Client: My target is a putative quinol monooxygenase from Enterococcus viikkiensis.

Target sequence: MIIVNAKFQVKPEKRDEFLSDIKKLITYTKAELGNLTYDLYQETEDENSFMMVENWEDESSAQAHSQSLPFLEFSEKVASYSARKPELKVARMN

Starting minibinder: SNMSAANLTKKEQEELEEEEKEEKKLFQPLLNKLQKQQDAAAETAKNKGSGEDEEKEKEQEKQIEETIKELKVVRKRLRRIRRLRKAAAAQ

In silico complex, binder last:
Amino acid sequence: MIIVNAKFQVKPEKRDEFLSDIKKLITYTKAELGNLTYDLYQETEDENSFMMVENWEDESSAQAHSQSLPFLEFSEKVASYSARKPELKVARMN
Amino acid sequence: SNMSAANLTKKEQEELEEEEKEEKKLFQPLLNKLQKQQDAAAETAKNKGSGEDEEKEKEQEKQIEETIKELKVVRKRLRRIRRLRKAAAAQ
Repeated sequence: MIIVNAKFQVKPEKRDEFLSDIKKLITYTKAELGNLTYDLYQETEDENSFMMVENWEDESSAQAHSQSLPFLEFSEKVASYSARKPELKVARMN
Repeated sequence: SNMSAANLTKKEQEELEEEEKEEKKLFQPLLNKLQKQQDAAAETAKNKGSGEDEEKEKEQEKQIEETIKELKVVRKRLRRIRRLRKAAAAQ
């Protein structure tokens, strides 16, 4: 099992656009065959700070997600939302 | 099916492999359909300026929900088949 935590700090004026665009990605990703979890959380004391919690069945499934068109399209826009570079942490569980 | 991975014969393993191939043929087009439906809905929301667009948005949301329901069924079947095959291969 692959665990991915992706932290986003978004610009206040881009927050609604970020949420609208990532909702499409979430819906698609939850339908992917190897996805186990794909949930977005908002920090309780910072409305512009978000964490995507992802669980993938295996590395192949996580890789297929990173190559999907919805992911690539969202990724091309990430810099435009971001107050700073997103932080990714990856863990492998047996 | 109610097959247990612990007791699969060679014939049953071959039947599962064939079933997986058939379900994959259903799965990928549904996933592509979802993506296209989401793109169409996003385009409608971008051009929102009339009352007719509100009715169109409601229909698009319904179509997306129906596609998600179909995907969940096929995905669940595929995941079950893959688990059974993986367990059988581990014996």

What is the site like?

Consultant: It is mostly helix and loop. The binder's first helix lies against target K24, Y28, A31, L33, L69 and P70. Its second meets target T27, the loop from E32 to N35, and the acidic E57. All structures and binding effects here are model predictions, not experimental findings.

Client: How does R79Y in the binder affect the thermodynamic favourability of binding?

Consultant: Predicted favourability drops sharply. Binder R79, on the second helix, forms a salt bridge with target E57 and a hydrogen bond to the target's L33 backbone. Tyrosine gives no reliable pose, perhaps because its large neutral ring suits this polar spot poorly.

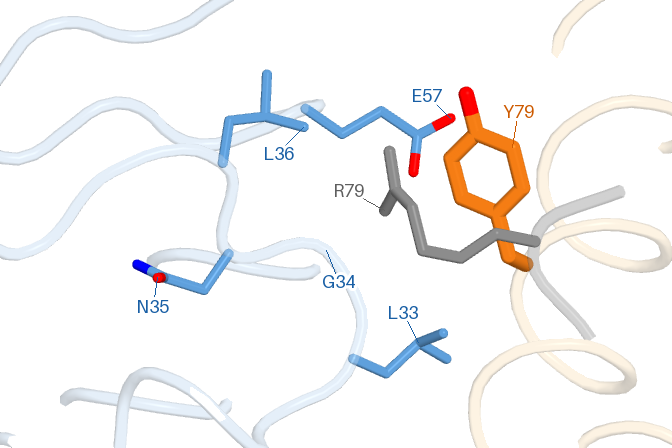
R79Y near target L33 and E57, with the old side chain gray, the new one orange and target residues blue. Here and below, any dashes link polar atoms that lie close in one sampled model; some don't hold up in repeat predictions, and the text doesn't count them.

Client: Comment on whether F27N/R75K favours or disfavours binding.

Consultant: It is predicted to do neither. Binder F27 rests on target L33, which asparagine only grazes. Binder R75 hydrogen-bonds to the target backbone at E32 and N35; lysine keeps those bonds and adds K30, but gives up packing against A31 and L33. Gains and losses may cancel, and the start remains the working design.

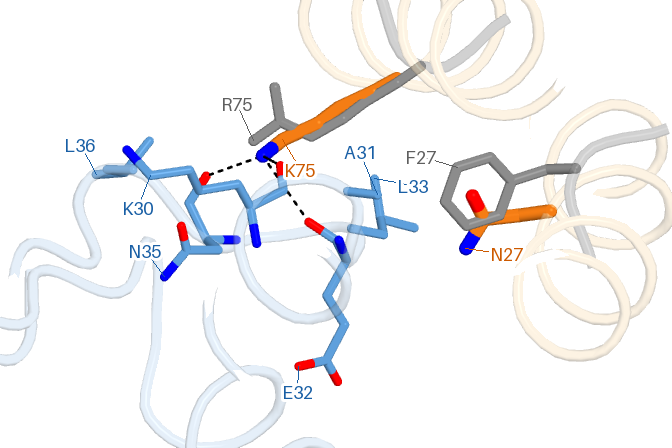
F27N/R75K beside the target stretch from K30 to L36.

Client: Tell me if I68L/R75L compromises binding.

Consultant: Yes, severely, in the prediction. Binder I68 originally sits against target T27, and R75 bonds to the loop backbone, which a leucine side chain cannot do. That is a plausible cause, but no dependable complex emerges and this step cannot separate the substitutions.

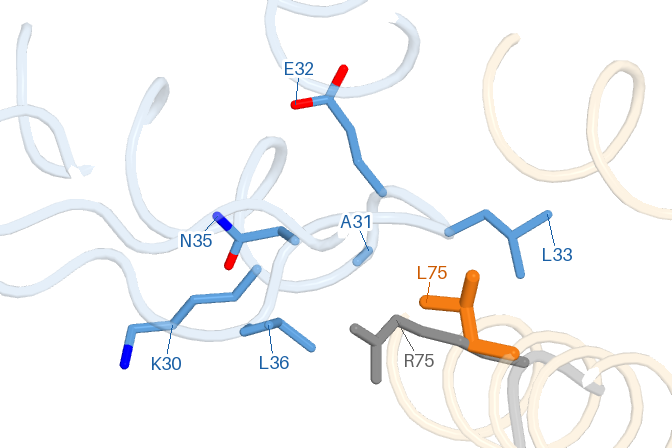
R75L, overlaid on the earlier design's pose, near target E32, L33 and N35.

Client: What does R79I do to the favourability of binding?

Consultant: It is computed to fall steeply. Isoleucine cannot replace arginine's bonds to target L33 and E57, and no trustworthy pose results. A purely hydrophobic side chain seems out of place here.

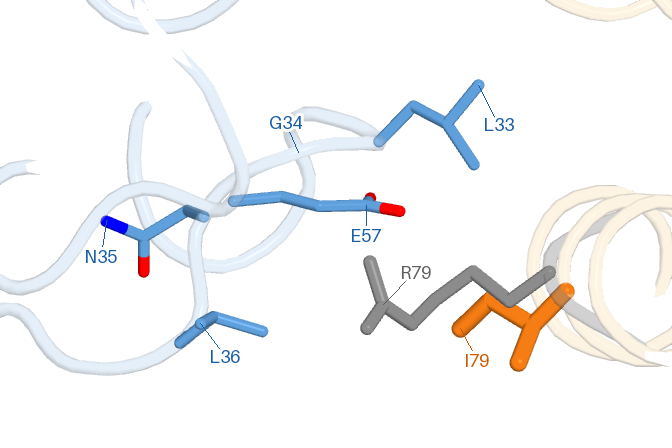
R79I near target L33, G34 and E57.

Client: Does L71V favour or disfavour binding?

Consultant: The prediction strongly disfavours it. Binder L71 only brushes target A31, so its contacts don't explain why the pose becomes unreliable. Valine's lower helix propensity might matter.

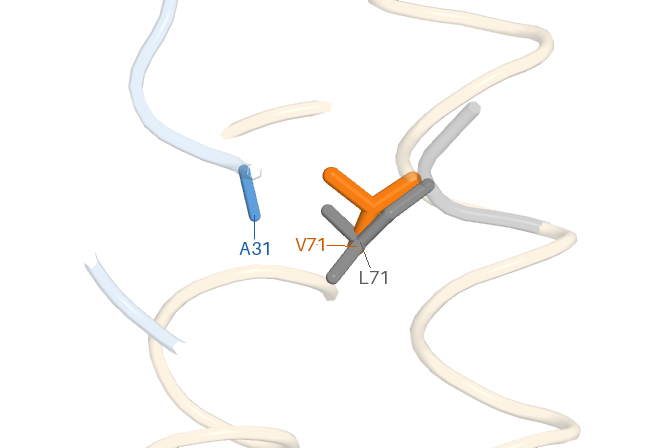
L71V beside target A31.

Client: Is binding compromised by L31E/R82Q?

Consultant: Yes, predicted binding suffers badly, with no credible pose. Binder L31 packs against target Y28 and A31, where glutamate would put charge on a hydrophobic patch. Binder R82 lies on target L33 and pairs with E57, a salt bridge glutamine cannot make. Either change could be responsible.

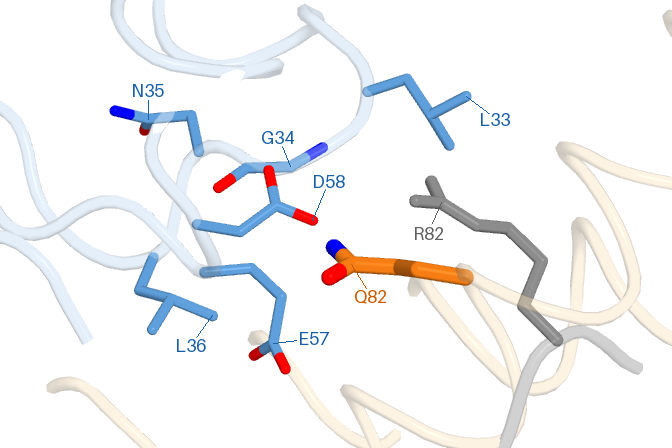
R82Q near target L33, E57 and D58.

Client: How does favourability respond to Q38Y?

Consultant: It goes far down in the model. Binder Q38, on the first helix, leans on target K24 and hydrogen-bonds to its backbone. Tyrosine leaves the placement uncertain, possibly because the ring is too bulky to reproduce that fit.

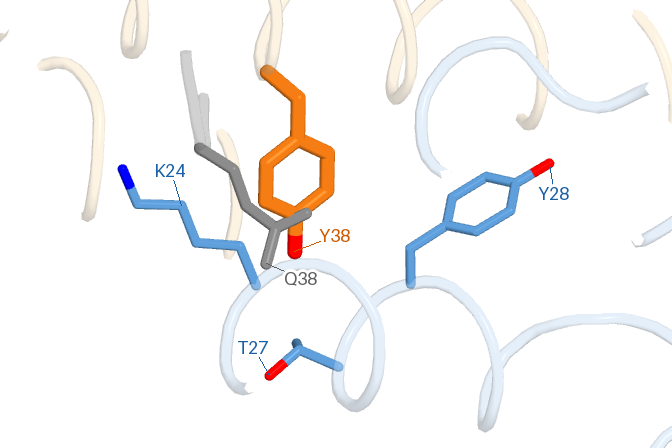
Q38Y near target K24, T27 and Y28.

Client: Comment on whether R82D helps or hinders binding.

Consultant: It is expected to hinder it greatly, and no convincing complex forms. Replacing the arginine that pairs with target E57 by a short acid probably turns attraction into repulsion, with target D58 also nearby.

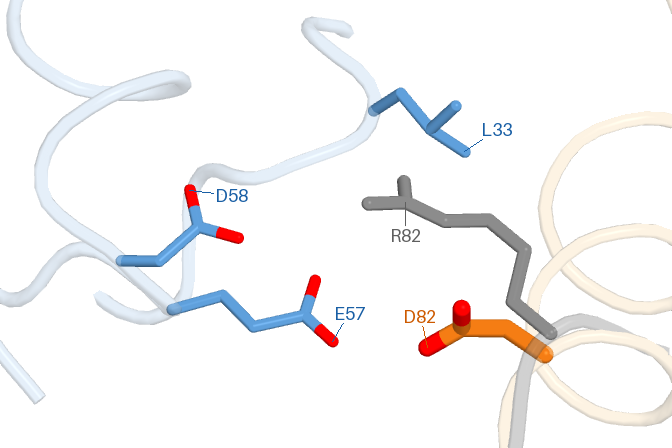
R82D, overlaid on the earlier design's pose, near target L33, E57 and D58.

Client: Tell me whether R75Q compromises binding.

Consultant: Yes, heavily, according to the model, which finds no secure pose. Glutamine can donate hydrogen bonds, but it is shorter than arginine and neutral. The target's backbone carbonyls around E32 and N35 apparently prefer a long, positive donor.

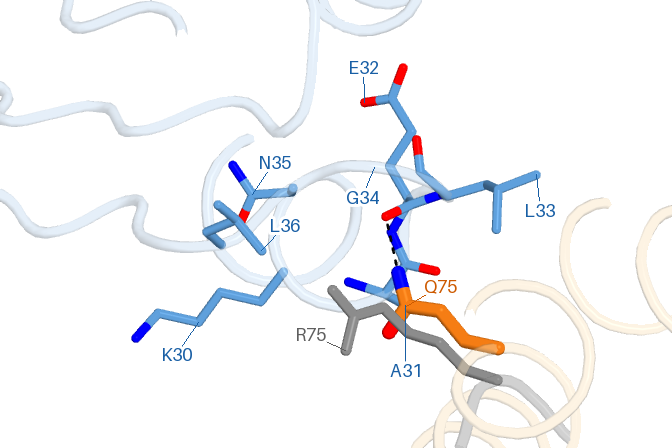
R75Q beside the target stretch from K30 to L36.

Client: How is the favourability of binding affected by I68N?

Consultant: Predicted favourability plunges. Binder I68 offers a hydrophobic surface to target T27, whereas asparagine is polar and a poor helix former. Either property could explain the lack of a reliable pose. The start is still the working design.

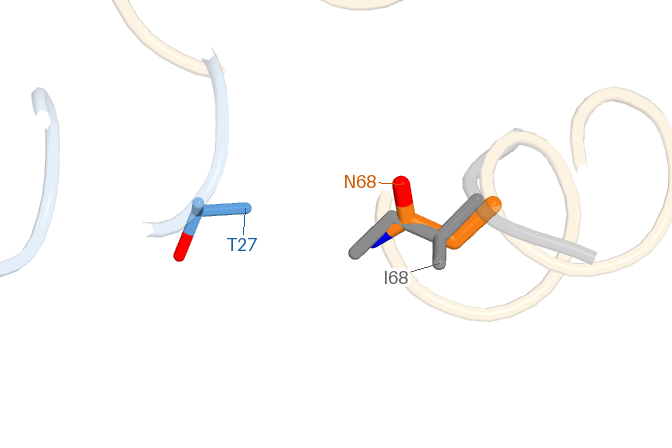
I68N, overlaid on the earlier design's pose, beside target T27.

Client: Does R75K alone favour or disfavour binding?

Consultant: It favours predicted binding and enters the working design. Lysine keeps the backbone bonds to target E32 and N35, adds K30, and packs against E32 and L33. Its compact ammonium group seems to suit this cluster of carbonyls. Binder R82 gains a salt bridge to target D58, although R79 loses its bonds to L33 and E57. By comparison, F27N probably cancelled this benefit earlier.

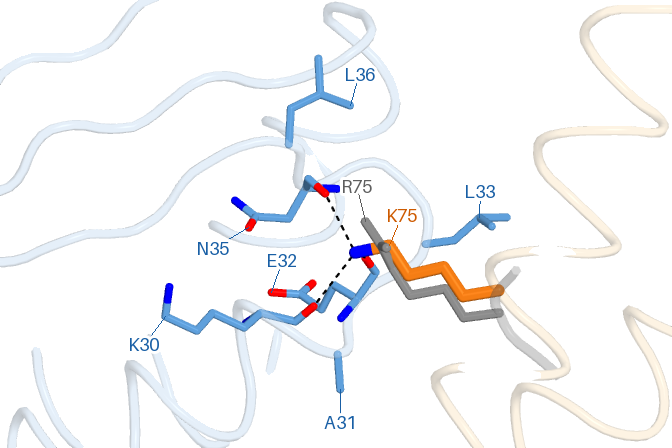
R75K near target K30, E32, L33 and N35.

Client: Tell me if A42E/K86R compromises binding.

Consultant: It doesn't; it strengthens predicted binding, and both substitutions carry forward. Binder A42 simply rests against target K24, whereas glutamate forms a salt bridge with it, despite the like charge of target D21 nearby. Binder D39 now pairs with that lysine too. Binder K86 has no lasting contact, and arginine just reaches target E57. The new charge pairs may explain the gain, but neither substitution is tested alone.

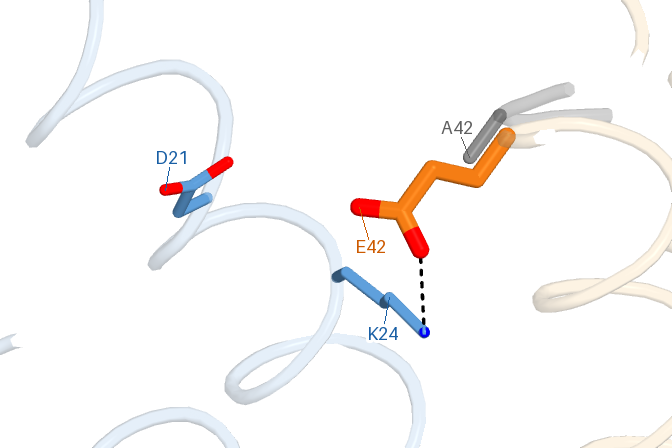
A42E near target D21 and K24.

Client: What happens to favourability with Q63E?

Consultant: It is essentially unaffected in the prediction. Neither side chain at binder position 63 keeps contact with the target, so the added charge has no evident partner. The working design retains glutamine.

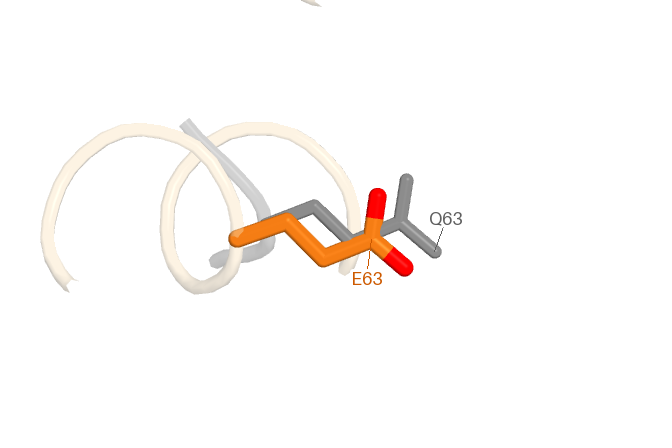
Q63E, with no target residue near enough to draw.

Client: Comment on whether Q35V/R82K favours or disfavours binding.

Consultant: It disfavours modelled binding, so it is left out. Binder Q35 spans target Y28, L69 and P70, but valine reaches only Y28. Lysine at binder 82 pairs with target D58 while losing arginine's contacts with L33 and E57. Both shorter side chains cover less of the target, and either may contribute.

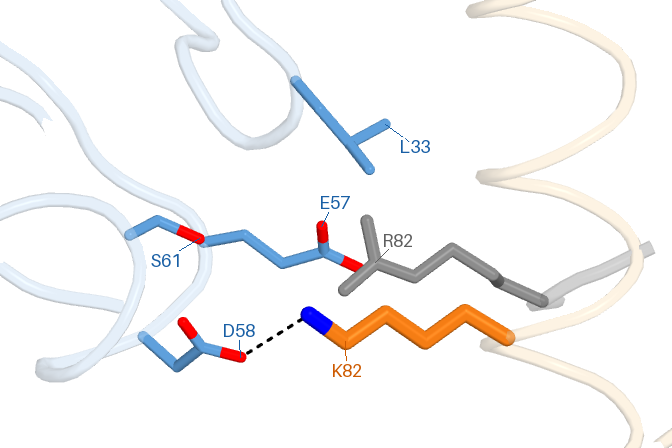
R82K near target L33, E57, D58 and S61.

Client: Does L26I compromise binding?

Consultant: No, it is predicted to strengthen it, and it joins the working design. Neither residue at this position on the binder's first helix touches the target consistently, so the contacts offer no explanation.

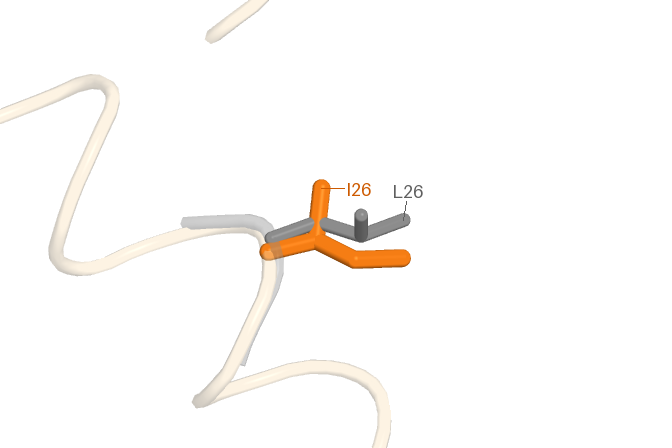
L26I, with no target residue near enough to draw.

Client: How does L34F/Q35K affect thermodynamic favourability?

Consultant: Computed favourability goes down, and the working design stays as it is. Phenylalanine extends binder 34's packing from target Y28 to T27 and A31. Lysine keeps binder 35's packing and pairs with target E73, but approaches the positive target K24. Binder K75 also loses contact with target L33. Repulsion or crowding may outweigh the additions, though the blame cannot be assigned.

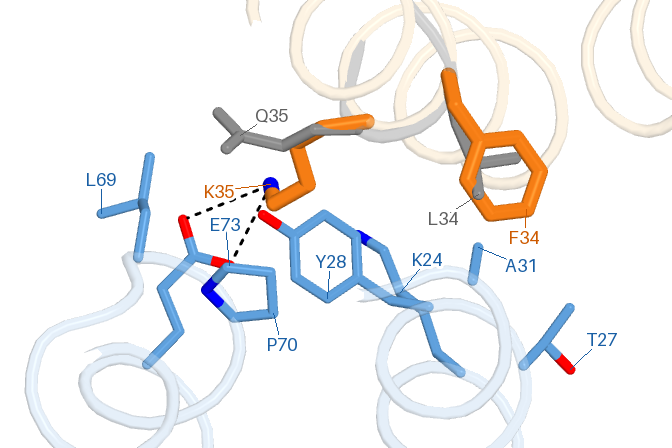
L34F/Q35K near target K24, T27, Y28, A31 and E73.

Client: Does I68L/R79H favour or disfavour binding?

Consultant: It favours binding in the prediction, and both are kept. In the working design, binder I68 only skims target T27, while leucine packs against it. Binder R79, by now paired with target E57 again, gives way to a histidine that lies against G34 and E57 and hydrogen-bonds to the G34 backbone. Binder K75 loses its packing on target L33. A small polar ring may fit where tyrosine and isoleucine do not, though the substitutions share the credit. The result also points to R75L as the likelier problem in I68L/R75L.

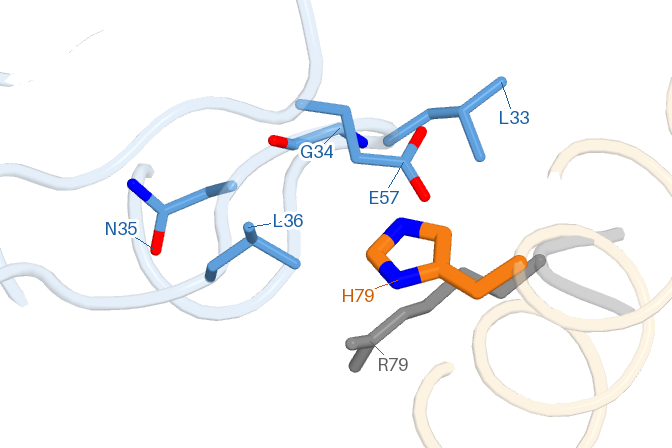
R79H near target G34 and E57.

Client: Which design is best overall?

Consultant: The one carrying L26I/A42E/I68L/R75K/R79H/K86R, with a confidently modelled interface and far better predicted binding than the start.

Its sequence: SNMSAANLTKKEQEELEEEEKEEKKIFQPLLNKLQKQQDAAEETAKNKGSGEDEEKEKEQEKQIEETLKELKVVKKRLHRIRRLRRAAAAQ

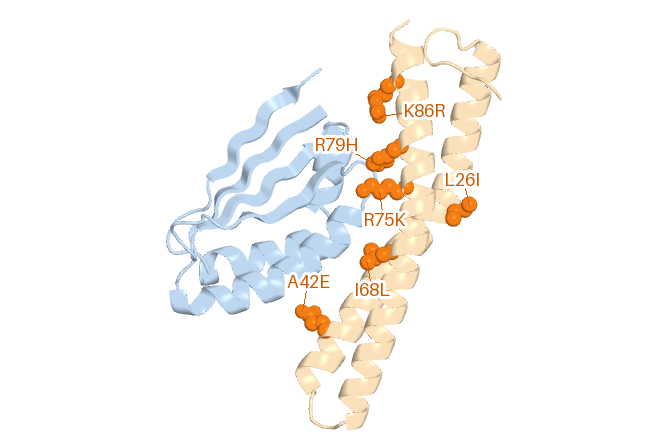
The whole final complex, with the target pale blue, the binder pale orange and side chains that differ from the start as orange spheres.

Client: What does this target want from a binder?

Consultant: The predictions favour hydrophobic cover from binder F27 and L78 over target L33, from L31 and L34 over Y28, and from L68 against T27. They favour keeping binder Q35 across target Y28, L69 and P70, and Q38 at the backbone of target K24, with the acidic binder D39 and E42 facing that lysine's charge.

On the second helix, they favour lysine at binder 75 for the target's loop backbone, a hydrogen-bonding histidine or arginine at 79, and arginines at 82 and 86 facing target E57, with R82 also reaching D58 and S61. They weigh against neutral residues at binder 75, tyrosine or isoleucine at 79, an acid at 82, tyrosine at 38, asparagine at 68 and valine at 71.